# A nanobody against a DUF2949 protein from Acaryochloris

Our target is a DUF2949 domain-containing protein from Acaryochloris.

Target sequence: MSSPSQQQLIHYLQSDLGVSEKAIDLAVRLQQPLQGPIHILLWQYGLIDIVQLGKAIEWWVNEREDVTSRG

Starting nanobody: QVQLQESGGGSVQAGGSLTLSCAASGYTSSLQLSGWFRQAPGKENEGVAAISAVTGKITYADSVKGRFTISRDNAKDTVYLRMNSLKPEDTAIYYCASLYYEDGSGDWYFYWGQGTQVTVSS

Every structure and binding effect we discuss is computed, not measured.

## The binder's CDR3 and CDR2

We begin with valine in place of Leu99 in the binder's CDR3, numbering sequentially along the chain. Predicted binding is weaker. Neither design settles into a reliable pose, so we have no contacts to explain why. The starting nanobody remains our reference, the best design so far.

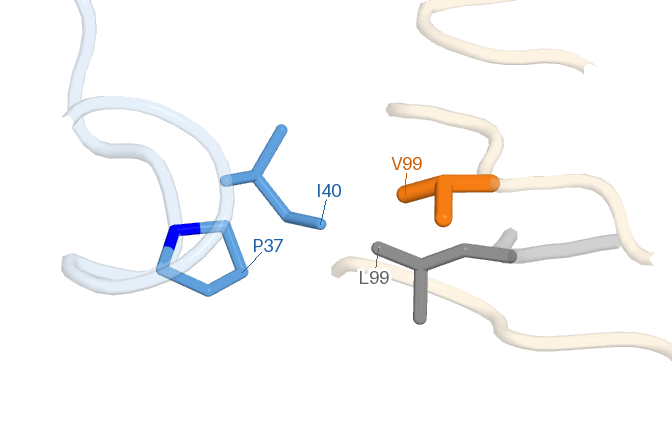
Valine in place of Leu99 near target Pro37 and Ile40, with the old side chain gray, the new one orange and the target's residues blue. Here and below, any dashes link polar atoms that lie close in one sampled model; the text follows the consensus of the predictions, so the two can differ.

Now take histidine in place of Ala50, in CDR2. The calculation disfavors it. The side chain is much larger, but with the pose still uncertain, we cannot blame crowding.

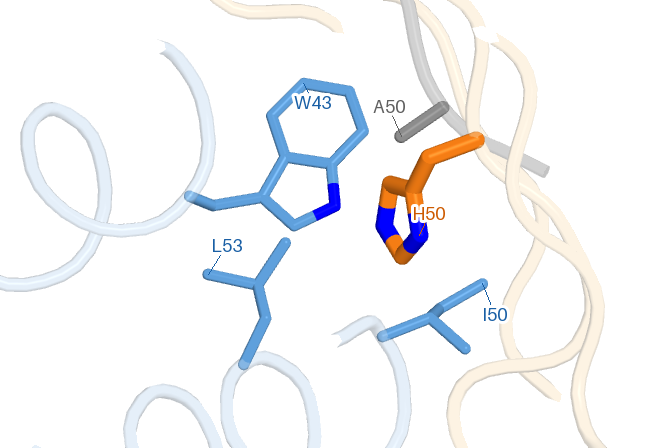
Histidine in place of Ala50, with target Trp43, Ile50 and Leu53.

Valine in place of Thr59, also in CDR2, is predicted to be harmful. It swaps a hydroxyl for a methyl, though again we have no dependable pose to interpret.

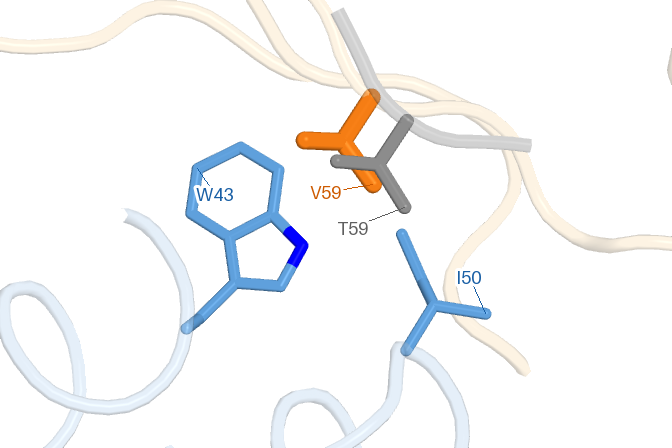
Valine in place of Thr59, with target Trp43 and Ile50.

The next mutant has tyrosine in place of Ser52 in CDR2, plus arginine in place of Tyr109 and glycine in place of Phe110 in CDR3. It is predicted to bind more weakly. Its placement is unresolved too, and we cannot separate the substitutions.

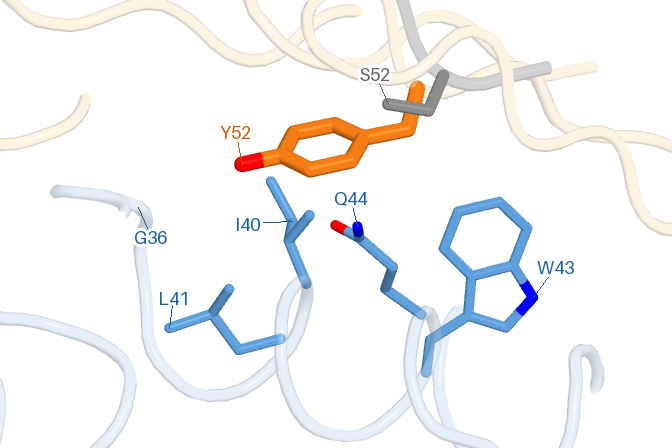
Tyrosine in place of Ser52, with target Ile40, Trp43 and Gln44.

## Position 110 and the surrounding loops

With tyrosine in place of Phe110 alone, the modelled interface improves, and we have a new reference. A well-defined pose appears. Tyr110 lies against the target's His39, Ile57, Trp60 and Val61, and hydrogen-bonds to His39. The ring suits this largely hydrophobic patch, and the added hydroxyl probably helps fix its orientation.

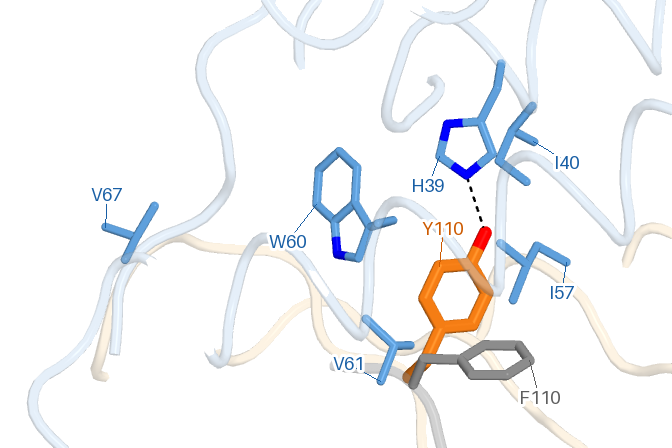
Tyrosine in place of Phe110, with target His39, Ile57, Trp60 and Val61.

Nearby in CDR3, we put leucine in place of Asp107. Predicted binding is far weaker. The aspartate forms a salt bridge with target Arg64 and hydrogen bonds to the side chain and backbone of target Ser3. Leucine is similar in size but can do neither, which may be why the pose becomes uncertain.

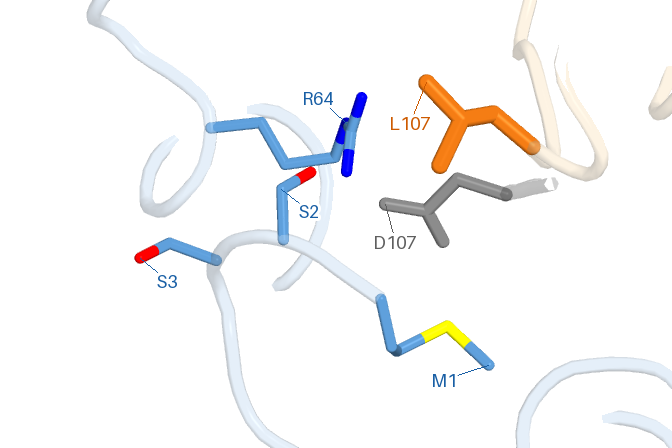
Leucine in place of Asp107, with target Ser3 and Arg64.

What about aspartate in place of Thr55, in CDR2? The modelled interface deteriorates. Either residue only grazes target Gln44, and the binder's Trp112 gains a contact with target Arg70, so the contacts do not explain the loss.

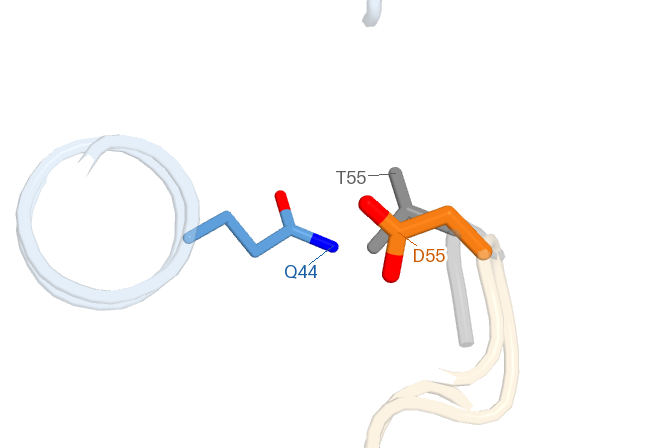
Aspartate in place of Thr55, with target Gln44.

Next we combine leucine in place of Gln32 in CDR1 with aspartate in place of Glu102 and valine in place of Tyr110 in CDR3. The calculation strongly disfavors this mutant, and no clear pose survives. In the reference, Glu102 has no lasting contact, while Gln32 rests on target Ile40 and hydrogen-bonds to the backbone of target Gln35. Leucine cannot make that side-chain bond, and valine lacks Tyr110's ring and hydroxyl. Either loss could contribute.

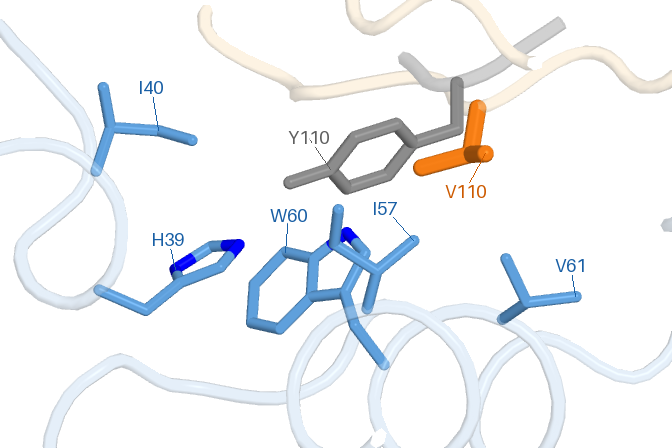
Valine in place of Tyr110, with target His39, Ile57, Trp60 and Val61.

A mutant with isoleucine in place of Lys57, in CDR2, and arginine in place of Tyr110 is predicted to bind much more weakly. Again the pose dissolves. We give up the lysine that lies along target Trp43 and Gln44, and bring a charge to the hydrophobic patch under Tyr110. Losing the tyrosine is a plausible cause, though not isolated here.

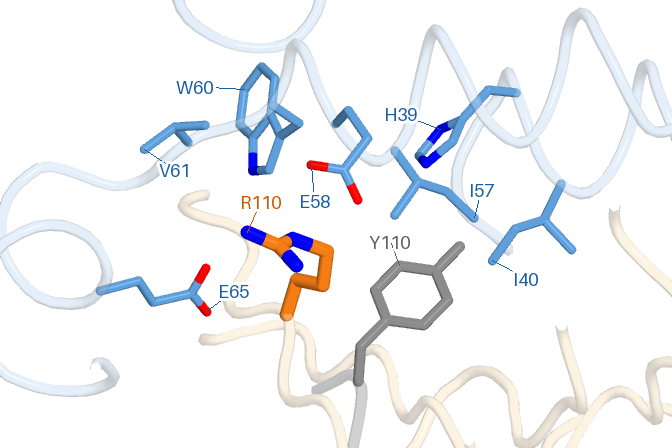
Arginine in place of Tyr110, with target His39, Ile57, Trp60 and Val61.

## The loops around target Trp43 and Gln44

Now consider histidine in place of Lys57 together with tyrosine in place of Ser105, in CDR3. Predicted binding is stronger, and both substitutions enter the reference. His57 keeps the lysine's packing against target Trp43 and Gln44 and adds a hydrogen bond to the Trp43 backbone. Tyr105 reaches target Met1, where serine had no regular partner. Either gain might offset the binder's Asn45 losing its hydrogen bond and packing with target Glu58.

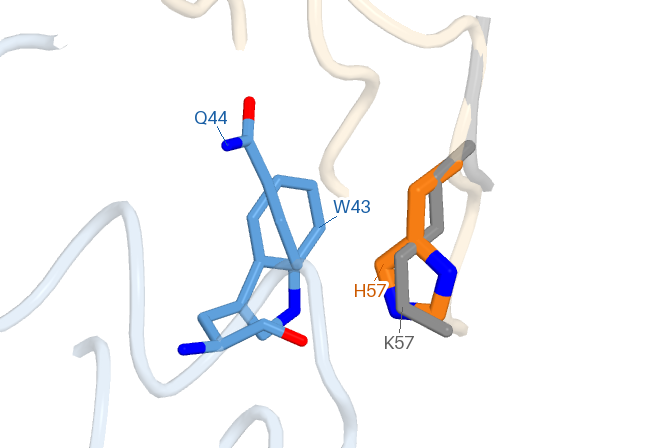
Histidine in place of Lys57, with target Trp43 and Gln44.

Proline in place of Gln32 is predicted to be helpful, so we carry it forward. The glutamine's contacts with target Gln35 and Ile40 give way to a hydrogen bond from the binder's backbone to target Gln44. Elsewhere, the binder's Leu33 reaches target Ile57, Thr55 settles against Gln44 and Trp108 meets Gln35, although Phe37 leaves target Gly54. Proline restricts the backbone, and may hold CDR1 in a shape that fits this surface.

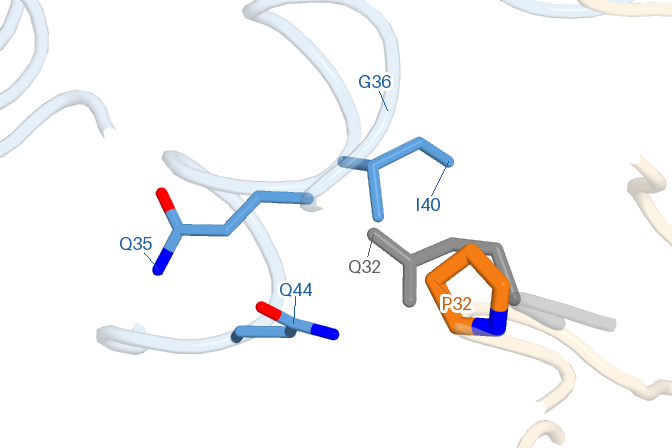
Proline in place of Gln32, with target Gln35, Ile40 and Gln44.

With leucine in place of Pro32 and isoleucine in place of Thr55, the modelled interface deteriorates. Leu32 touches target Ile40, but the backbone bond to Gln44 disappears, while Ile55 leans on Gln44 as threonine does. The binder's Leu33 loses target Ile57, and Trp108 loses target Leu34 and Gln35. New contacts from its Phe37, Asn45 and Leu99 apparently do not compensate.

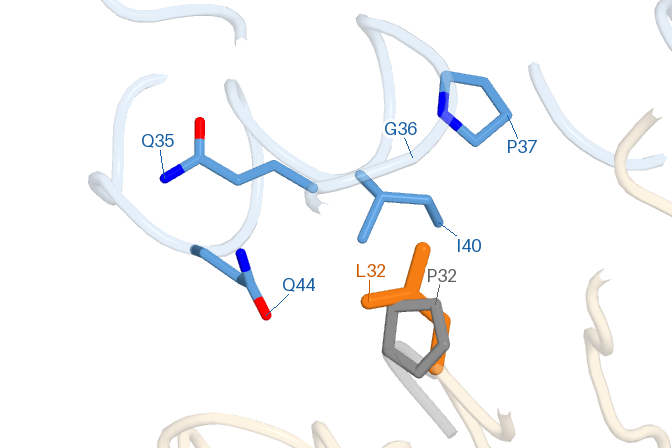
Leucine in place of Pro32, with target Gln35, Ile40 and Gln44.

One residue along, we try threonine in place of Leu33. The calculation disfavors it by a wide margin. Both side chains touch target Ile40 and Trp43, but the shorter, more polar threonine misses Ile57. Despite some new packing from the binder's Leu99 and Tyr110, its Pro32 and Thr55 lose target Gln44, and Asp107 loses the Ser3 backbone. I read this as a hydrophobic site that needs filling to keep the loops seated.

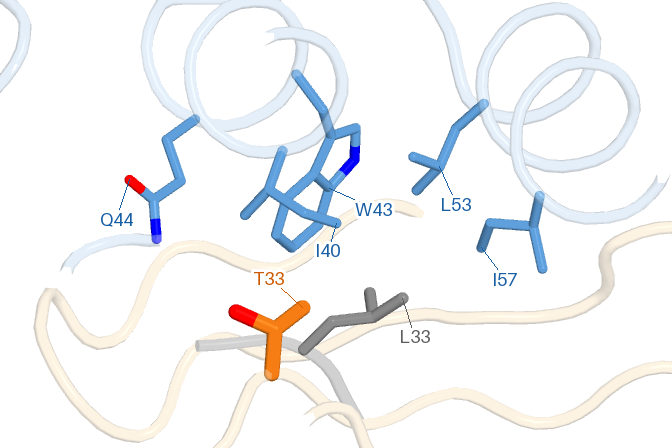
Threonine in place of Leu33, with target Ile40, Trp43 and Ile57.

Asparagine in place of Thr55, paired with glutamate in place of Tyr105, is predicted to be harmless, with essentially no change, and we keep the reference. Asn55 stays against target Gln44 and adds a hydrogen bond to its backbone, for no net gain in this mutant. Tyr105 by now has no persistent contact, and glutamate finds none.

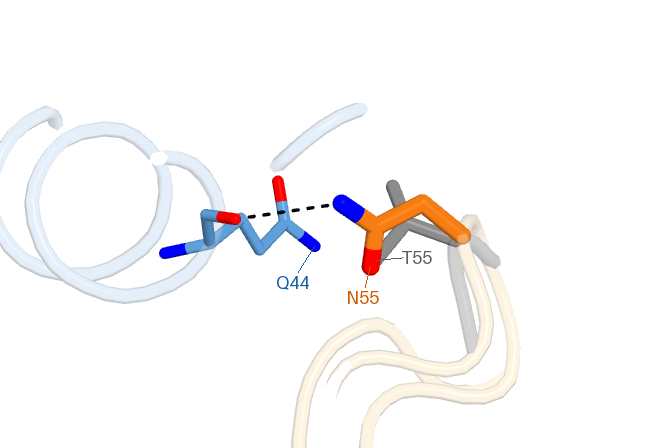
Asparagine in place of Thr55, with target Gln44.

On its own, valine in place of Thr55 gives weaker predicted binding. Valine still touches target Gln44, but the binder's Ser52 loses its packing there. The cost may come from this small rearrangement, since threonine has no hydrogen bond to the target to lose.

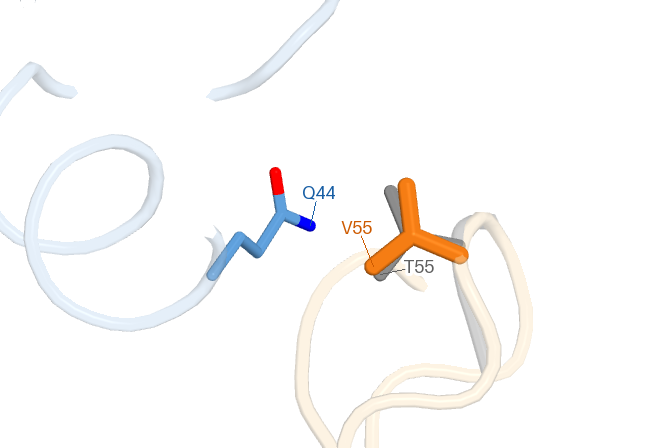
Valine in place of Thr55, with target Gln44.

Now we combine tyrosine in place of Leu33, threonine in place of Val54 in CDR2, and arginine in place of Tyr109. This mutant is predicted to bind more tightly and becomes the reference. Tyr33 keeps target Ile40, Trp43 and Ile57 and extends to Leu53, apparently filling the site more fully. Thr54 hydrogen-bonds to target Gln44, which valine only brushes. Position 109 shifts its packing from target Arg64 to Glu65, a suitable neighbour for a positive charge.

Elsewhere, the binder's Phe37 and Leu99 gain packing and Tyr105 bonds to the Arg64 backbone, while Tyr101 leaves target Leu34 and Asp107 releases Ser3. We cannot credit any one substitution.

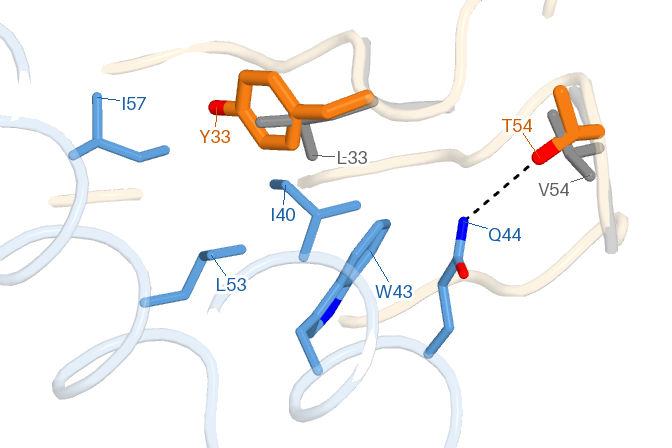
Tyrosine in place of Leu33 and threonine in place of Val54, with target Ile40, Trp43, Gln44, Leu53 and Ile57.

Take glycine in place of Leu31 in CDR1, with serine in place of Ala53 and valine in place of Thr55 in CDR2. Predicted binding is about the same, so the reference stands. Positions 31 and 53 make no sustained contact before or after, Val55 stays on target Gln44, and Pro32 gains packing against target Gln35 and Ile40. Valine's earlier penalty may be offset here, or may depend on its neighbours.

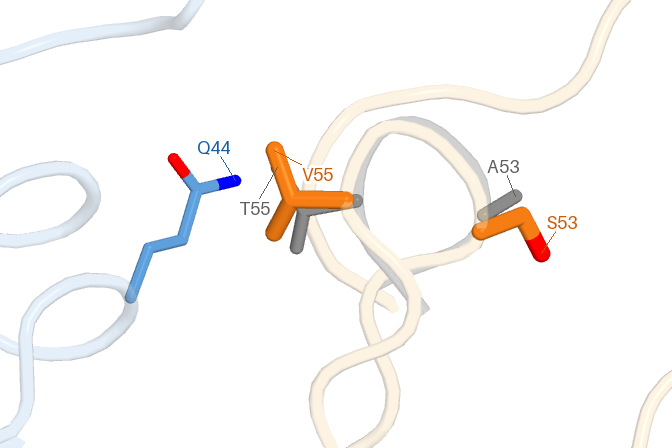
Valine in place of Thr55 and serine in place of Ala53, with target Gln44.

## The interface as a whole

Our best design carries Pro32, Tyr33, Thr54, His57, Tyr105, Arg109 and Tyr110. It has a confidently modelled interface and is predicted to bind far more tightly than the starting nanobody.

Final sequence: QVQLQESGGGSVQAGGSLTLSCAASGYTSSLPYSGWFRQAPGKENEGVAAISATTGHITYADSVKGRFTISRDNAKDTVYLRMNSLKPEDTAIYYCASLYYEDGYGDWRYYWGQGTQVTVSS

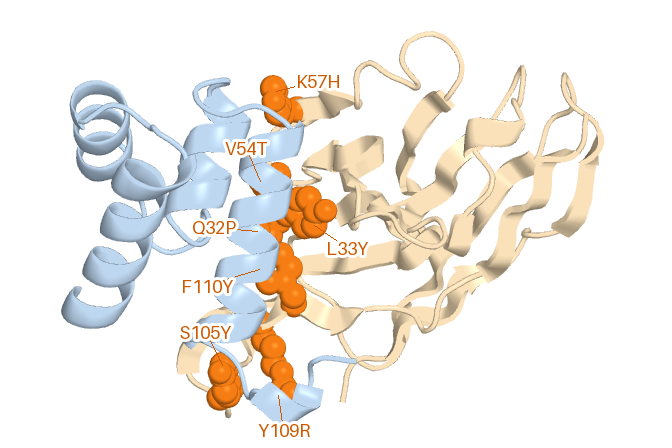
The final complex, with the target pale blue, the binder pale orange and side chains that differ from the start as orange spheres.

So what does this target want? The predictions favor large, mostly nonpolar side chains on its helices: tyrosine at binder position 110, covering Ile57, Trp60 and Val61 while bonding to His39, and leucine or tyrosine at 33, against Ile40, Trp43 and Ile57. They also favor aspartate at 107, opposite target Arg64.

Around target Trp43 and Gln44, the calculation prefers proline at binder position 32 and hydrogen-bonding partners in CDR2, where Ser52, Thr54, His57 and Thr59 all bond to that pair. Thr54 and His57, like Tyr105 and Arg109, are supported only in combination with other substitutions.

The predictions argue against a small polar residue at 33, a hydrophobic one at 107, and giving up Tyr110. At 55, neither added charge nor a more hydrophobic side chain brings a predicted gain, so threonine remains the preferred choice.